# Tuning a nanobody against a RelE/ParE family toxin

The target was a RelE/ParE family toxin from a type II toxin-antitoxin system of Methanomicrobiaceae, possibly a single domain of the protein. The site combined its N-terminal segment and strand with neighbouring helices, offering backbone groups, hydrophobic side chains and several charges.

Target sequence: MTYSLLATKRFRKELSLLDDATKKRVKEALAGLIEDPFTSRPNVDIKQLKNMTPKKYRLRVGDYRIFFYIGNNEIKLLKIADRKTAYKR

Starting nanobody (VHH, 117 residues): QVQLQESGGGLVQPGGSLRLSCAASGSLSSFIQMGWYRQAPGKQRELVAAISSYGGTLYADSVKGRFTISRDNAKNTVYLQMNSLKPEDTAVYYCTAVSLADLEQYWGQGTQVTVSS

Predicted complex (target, then binder):
């Protein structure tokens, strides 16, 4: 089973600003994410964020966090943040 | 530049079959996911089927058991086998792909499928 993958303009812009090695790691993690966005596992490190409506999740890739939510058969990629700014309000 | 070319559409009687093809301008390994959407007159474009680079598939409920998505990496082509066609399947069918390079979604020009007696 797979999920339809959507990316916001913000996400694509933030992806374009990463170095090539980090981009490659992000893309590899996304390939795993679309097969199962719920089960945290080696190379697909997922956590649900507390107290969010709608429910949101983050995928960890090195020093970066990818924020996404899951709709009807879809994964929507929202933004990329580094670990020191990822959870700021 | 990503280019997607659909073929195989046409007119078919209810209960018939068609196979759509989508030829990509480059290797299918360039895409994290490929698939098919359709749009009937006066309706919104809807997902029909998708296939990931690892072979995982997704089908709309309305086509499960009747349609099959597949790929041929050697030919850089994705297929949609459509069996047991119904008038409700009448639409323009669009091939789509999500590029690994930029996560942009690319679209073909579409191919008409008409199911009518």
């Amino acid at each position: 089973m797979t999920y339809s993958l959507l990316a916001t303009k913000r996400f694509r812009k933030e992806l374009s600003l990463l170095d090539d090695a980090t981009k490659k790691r992000v893309k590899e993690a996304l390939a795993g994410l679309i097969e199962d966005p719920f089960t945290s596992r080696p190379n697909v490190d997922i956590k649900q964020l507390k107290n969010m409506t709608p429910k949101k999740y983050r995928l960890r890739v090195g020093d970066y966090r990818i924020f996404f939510y899951i709709g009807n058969n879809e994964i929507k990629l929202l933004k990329i943040a580094d670990r020191k700014t990822a959870y700021k309000r | 530049q990503v280019q997607l070319q659909e073929s195989g559409g046409g007119l078919v009687q209810p209960g018939g079959s068609l196979r759509l093809s989508c030829a990509a301008s480059g290797s299918l390994s360039s895409f994290i996911q490929m698939g098919w959407y359709r749009q009937a007159p006066g309706k919104q474009r809807e997902l029909v089927a998708a296939i990931s680079s690892y072979g995982g598939t997704l089908y709309a409920d309305s086509v499960k058991g009747r349609f099959t998505i597949s790929r041929d990496n050697a030919k850089n082509t994705v297929y949609l086998q459509m069996n047991s066609l119904k008038p409700e399947d009448t639409a323009v069918y669009y091939c789509t792909a999500v590029s690994l390079a930029d996560l942009e979604q690319y679209w073909g020009q579409g191919t008409q499928v008409t199911v009518s007696s």

Every structure and binding verdict here came from computation rather than experiment. Numbering is sequential along each chain and follows no antibody scheme.

Initially, the binder's CDR1 set Ile32 against hydrophobic residues, while its Gln33 hydrogen-bonded to the backbone of target Tyr3 and Leu5. CDR2 gathered around target Thr2, and CDR3 reached target Phe11, Arg12, Leu15 and Lys27. A script chose the substitutions, applying them each time to the running best.

## 1. G56L and T57W

With G56L and T57W in CDR2, the design was predicted to come out far behind the start. Binder Gly56 had grazed target Met1, Thr2 and Glu35, and binder Thr57 had shared a backbone hydrogen bond with that Thr2. Afterwards, no reliable pose emerged. Crowding was plausible, though neither substitution could be blamed alone, and both were dropped.

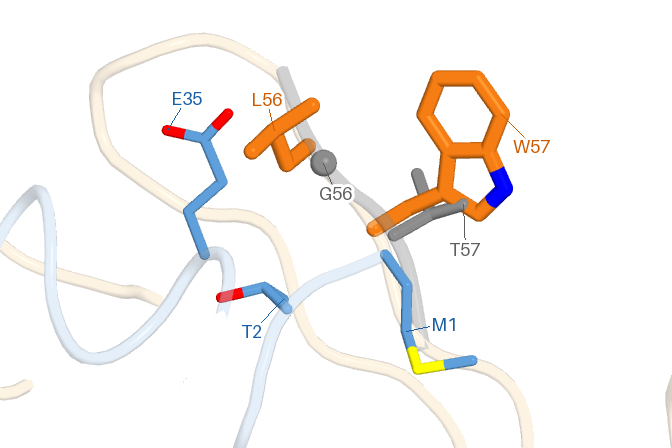
G56L and T57W near target Met1, Thr2 and Glu35, with old side chains gray, new ones orange and target residues blue. The close-ups each come from a single predicted structure, whose polar contacts are dashed; the text goes by what most predictions agree on, which may be fewer bonds.

## 2. Y54R and D102N

Owing to Y54R and D102N, the modelled complex strengthened greatly. In CDR2, Tyr54 had rested on target Ala31. Arginine kept that contact, reached target Glu35 and formed a salt bridge with target Glu28. In CDR3, Asn102 only skimmed target Arg12, as aspartate had, while binder Leu103 gained contact with it.

A positive charge beside an acidic helix seemed the likeliest explanation, but the substitutions were not separated. Both were carried forward.

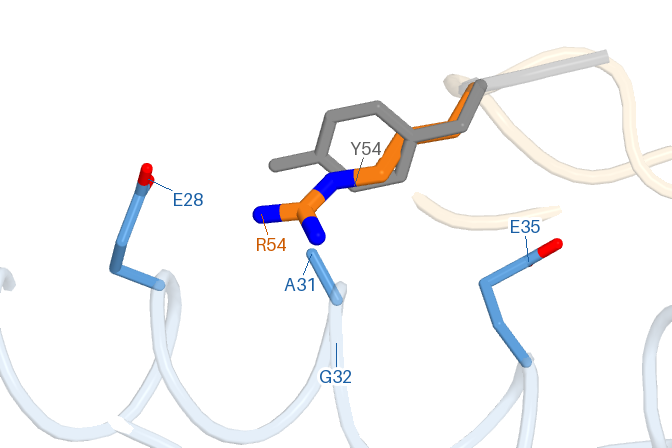
Y54R with target Glu28, Ala31, Gly32 and Glu35.

## 3. L58V

L58V, when placed in the running best, shifted predicted binding unfavorably. Leu58 in CDR2 had spanned target Thr2, Tyr3, Ser4 and Asn73, whereas the shorter valine reached only Thr2 and Asn73. Binder Gln33 also lost a hydrogen bond to target Thr2. New framework contacts apparently did not compensate, and leucine stayed.

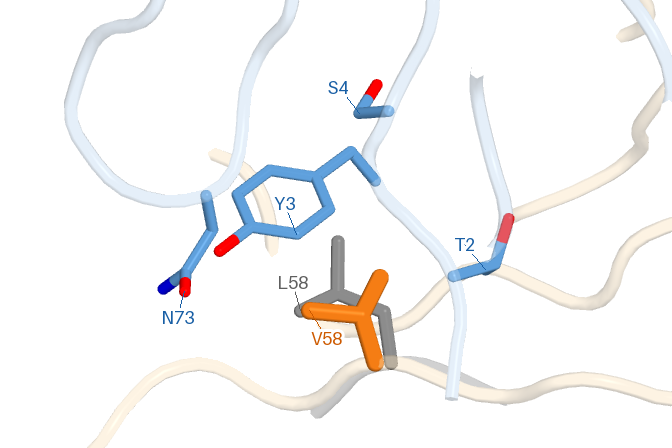
L58V with target Thr2, Tyr3, Ser4 and Asn73.

## 4. I32T

The I32T variant's computed binding fell far short of the running best. Ile32 in CDR1 had nestled among target Leu5, Leu30, Ala31 and Ile34. Threonine merely brushed Leu5 and Ile34, and binder Gln33 lost its bond to target Thr2. A smaller, polar side chain probably covered this greasy patch poorly, so isoleucine was retained.

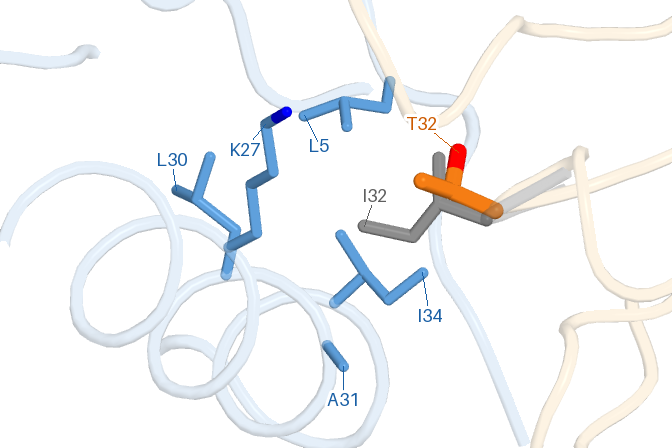
I32T with target Leu5, Lys27, Leu30, Ala31 and Ile34.

## 5. L100D and E104R

With L100D and E104R in CDR3, predicted affinity was higher than the running best's. Binder Asp100 kept leucine's contact with target Lys27 and added a salt bridge. Binder Glu104 had lain against target Arg12, which the new arginine hardly reached. Binder Leu103 gained target Leu30, while binder Arg54 lost target Glu35 and binder Ala101 lost its backbone bond to target Lys27.

The new charge pair may have outweighed those losses, although neither substitution was isolated. Both were kept.

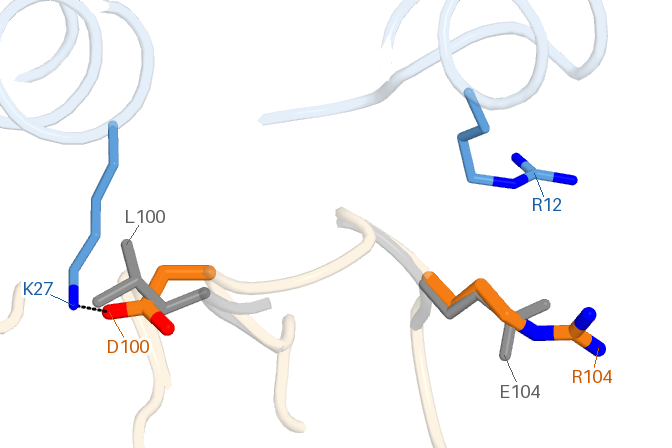
L100D and E104R with target Arg12 and Lys27.

## 6. V98A and N102Q

A design carrying V98A and N102Q was expected to finish far behind the running best. In CDR3, Val98 had lightly touched target Leu5, and alanine made no lasting contact. Binder position 102 stayed marginal to target Arg12 and Leu15, while binder Leu103 lost target Leu30. These small changes did not explain so large a drop. The pair was discarded.

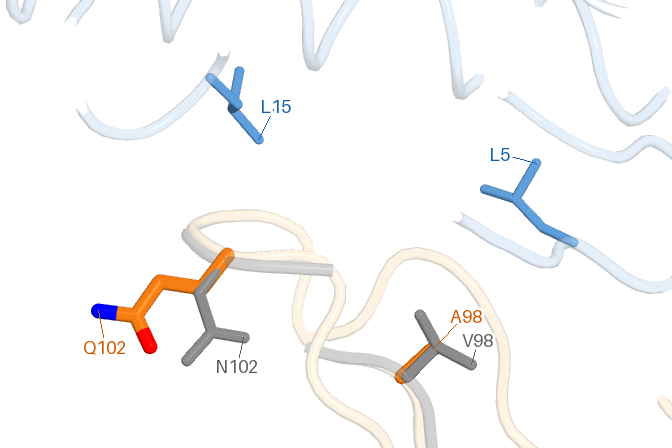
N102Q and V98A with target Leu5 and Leu15.

## 7. A50Y and L58R

With A50Y and L58R in CDR2, the modelled complex weakened. Binder Ala50 had scarcely met target Thr2, whereas tyrosine leaned on target Ser4. Binder Arg58 traded target Ser4 for Met1 and hydrogen-bonded to target Asn73 and the Thr2 backbone. The added contacts did not account for the result, though partly burying a charge may have been costly. Neither substitution was kept.

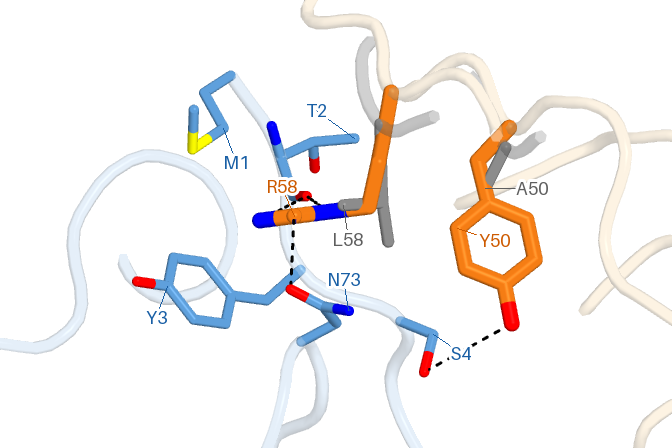
L58R and A50Y with target Met1, Thr2, Tyr3, Ser4 and Asn73.

## 8. L28I and S52T

Placing L28I and S52T in the running best shifted predicted binding sharply for the worse. CDR1 position 28 had no stable target contact either way. In CDR2, Thr52 preserved serine's contact with target Thr2 and hydrogen bond to Glu35, and added target Ile34, but binder Leu58 lost target Ser4. The extra methyl may have nudged CDR2, or Ile28 may have disturbed CDR1. Both were dropped.

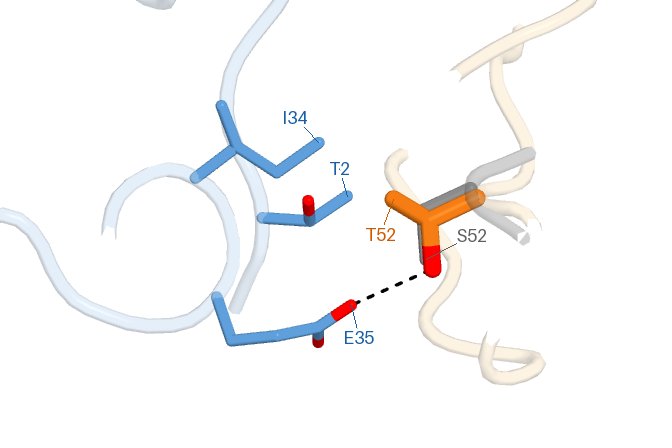
S52T with target Thr2, Ile34 and Glu35.

## 9. S30N and G56V

The variant with S30N and G56V heavily underperformed the running best in computed binding. CDR1 position 30 lost its faint touch on target Lys27. Binder Val56 pressed against target Met1, Thr2 and Glu35, and binder Arg54 gained a salt bridge to that glutamate. However, binder Ser52 lost its hold on both Thr2 and Glu35, suggesting that valine had displaced it. S30N may also have contributed, and neither was retained.

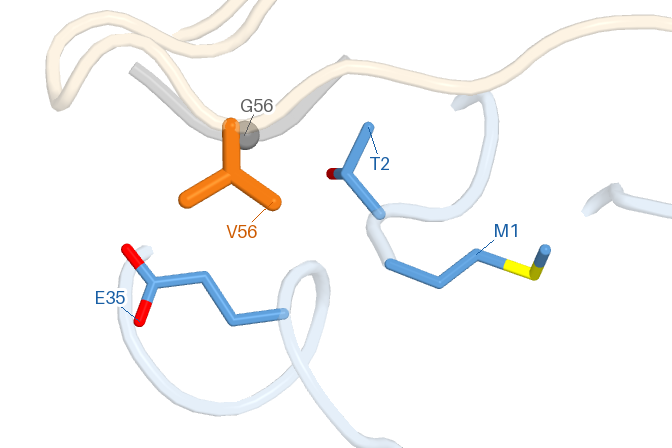
G56V with target Met1, Thr2 and Glu35.

## 10. V98I

The V98I variant had higher predicted affinity than the running best. In CDR3, valine had only just reached target Leu5, whereas isoleucine settled against it. One more carbon probably filled a hydrophobic gap, and the gain came even though binder Leu103 lost target Leu30. This became the running best.

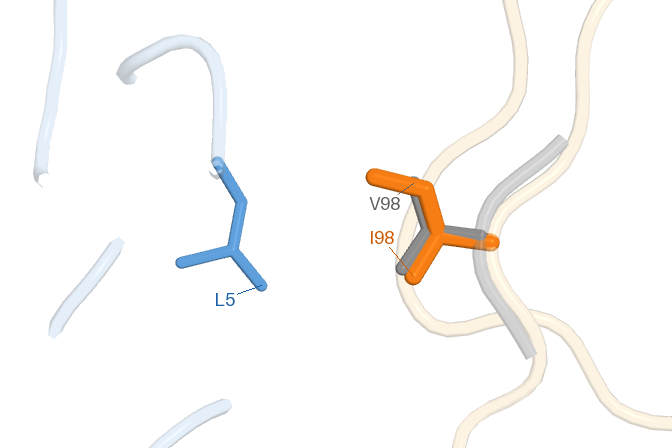
V98I with target Leu5.

## 11. G56I and A101P

With G56I and A101P, the design was predicted to land far behind the running best. Binder Gly56 had sat lightly by target Met1, Thr2 and Glu35, and CDR3's Ala101 by target Leu15 and Lys27. The variant could not be placed on the target with confidence. Bulk in CDR2 was again a suspect, though proline could also have distorted CDR3. Both were discarded.

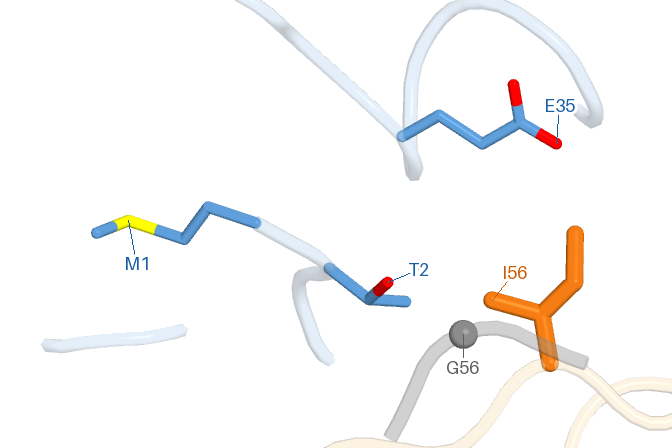
G56I with target Met1, Thr2 and Glu35.

## 12. S52Y

Owing to S52Y, the modelled complex weakened severely. Binder Ser52 had fitted against target Thr2 while hydrogen-bonding to target Glu35, but tyrosine yielded no trustworthy arrangement. The ring was probably too large for that space, and serine stayed.

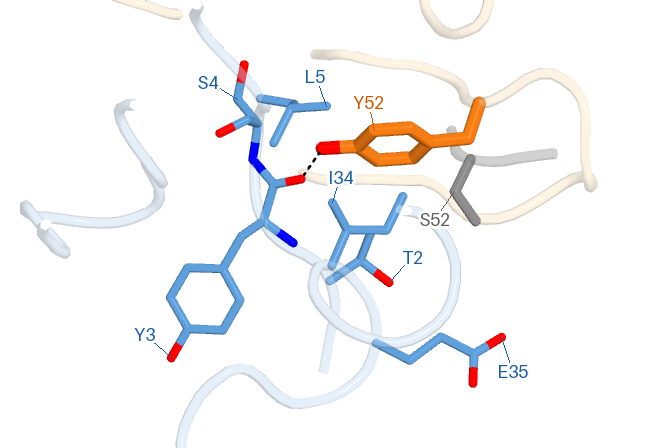
S52Y with target Thr2, Tyr3, Ser4, Leu5, Ile34 and Glu35.

## 13. S52N

S52N, introduced into the running best, moved predicted binding unfavorably. Asparagine hydrogen-bonded to target Thr2 and contacted target Ile34, but gave up serine's bond to target Glu35. Binder Gln33 lost its own Thr2 bond while gaining target Ser4. Even with binder Arg54 now bridging to Glu35, the rearranged network seemed a poorer fit, and it was not kept.

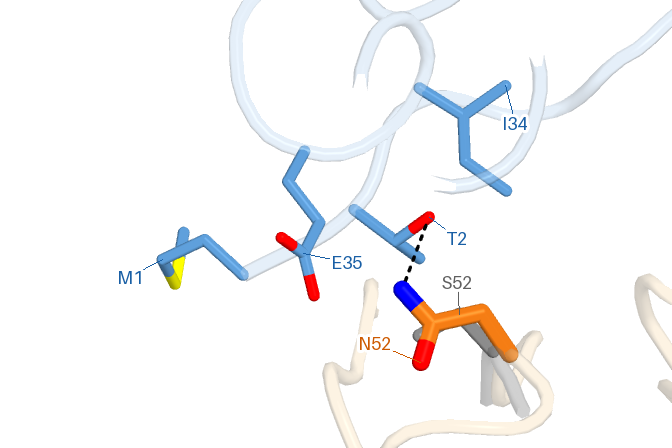
S52N with target Met1, Thr2, Ile34 and Glu35.

## 14. R54L and T57P

Computed binding of the variant with R54L and T57P trailed the running best by a wide margin. Binder Leu54 touched target Ala31 and Glu35 but could not replace the salt bridge to Glu28. Binder Pro57 still made a backbone hydrogen bond to target Thr2, yet binder Gln33 lost its bond to that residue and Ser52 its packing. Lost charge pairing, a constrained backbone or both could have been responsible. Neither substitution went forward.

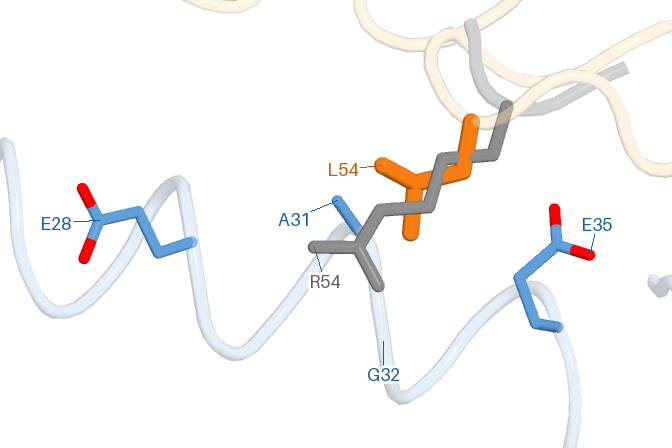
R54L with target Glu28, Ala31, Gly32 and Glu35.

## 15. I98T and L103S

With I98T and L103S, predicted affinity was much lower than the running best's. Binder Thr98 kept only a glancing contact with target Leu5. Binder Leu103 had covered target Ala7, Phe11, Arg12 and Leu15, while serine retained only Phe11. Stripping hydrophobic surface from CDR3 probably outweighed a regained salt bridge between binder Asp100 and target Lys27. Both were dropped.

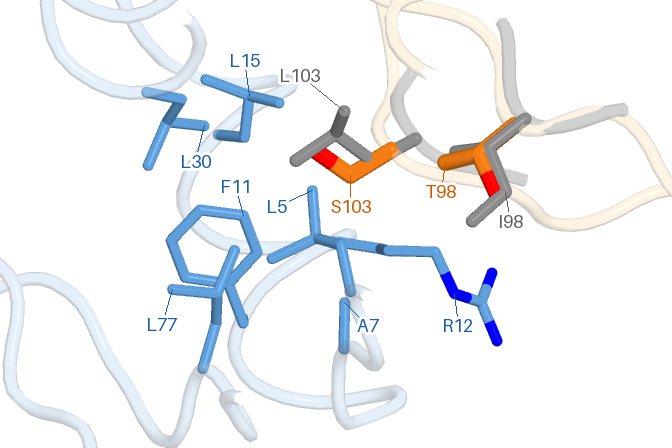
L103S and I98T with target Leu5, Ala7, Phe11, Arg12, Leu15, Leu30 and Leu77.

## 16. L58N

The L58N design was expected to come out behind the running best. Asparagine stayed against target Thr2 and hydrogen-bonded to its backbone, but lost leucine's contacts with target Ser4 and Asn73. Valine and arginine had also lost Ser4 from this position, suggesting that leucine's shape mattered. It was retained.

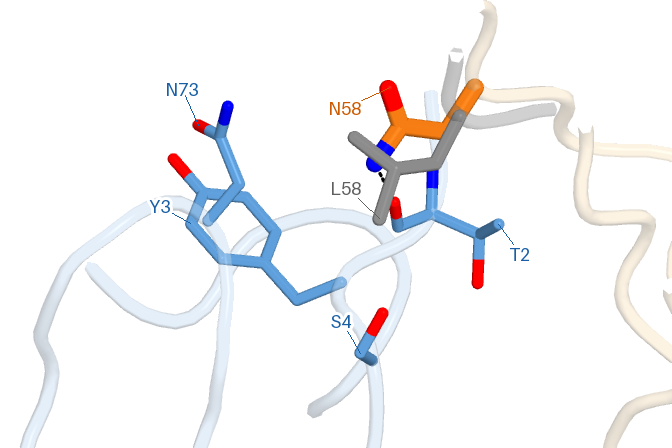
L58N with target Thr2, Tyr3, Ser4 and Asn73.

## 17. G56K

As a result of G56K, the modelled complex weakened. Lysine lay against target Met1, Thr2 and Glu35, which glycine had only skirted. Binder Arg54 gained a salt bridge to Glu35 and binder Leu103 regained target Leu30, but binder Ser52 lost both its partners, as it had with Val56. Even a charge suited to the nearby glutamate apparently could not offset the crowding, so glycine stayed.

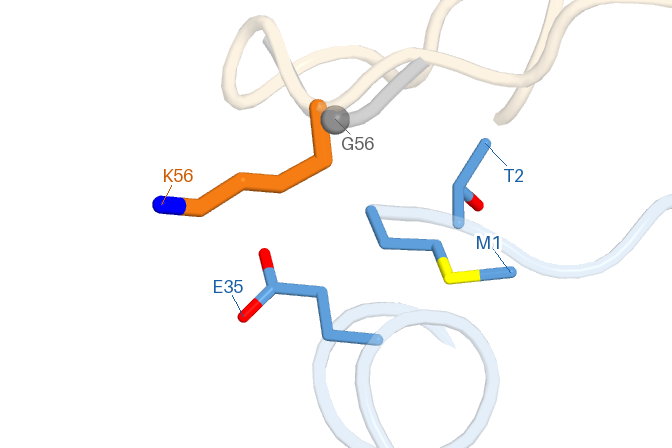
G56K with target Met1, Thr2 and Glu35.

## What this target wants from a binder

The overall best was design 10, carrying Y54R, V98I, L100D, D102N and E104R. It had a confidently modelled interface and was predicted to bind far better than the start.

Final sequence: QVQLQESGGGLVQPGGSLRLSCAASGSLSSFIQMGWYRQAPGKQRELVAAISSRGGTLYADSVKGRFTISRDNAKNTVYLQMNSLKPEDTAVYYCTAISDANLRQYWGQGTQVTVSS

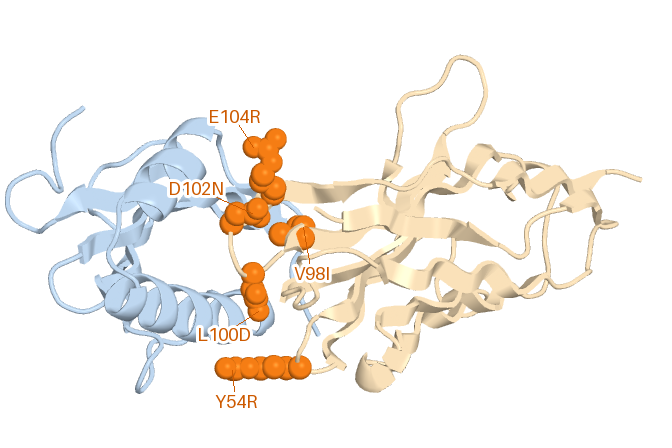
The final complex, with the target pale blue, the binder pale orange and side chains that differ from the start as orange spheres.

The predictions favored substantial aliphatic side chains on the target's hydrophobic surface: binder Ile32 and Ile98 around target Leu5, and binder Leu103 by target Phe11 and Leu15. Along the target's N-terminal segment, the favored design kept backbone hydrogen bonds through binder Gln33 and Thr57, a small Ser52 bonded to target Glu35, glycine at binder position 56 and leucine at 58.

Among charges, the predictions favored designs with binder Arg54 facing target Glu28. Support for binder Asp100 and Arg104 was less clear, since they arrived together, the Asp100 salt bridge did not persist in the final model, and Arg104 ended up near the like-charged target Arg12.

The predictions argued against enlarging binder positions 52 or 56, replacing Leu58, or making 32, 98 or 103 smaller or more polar, although the evidence against shrinking the last two came from paired substitutions.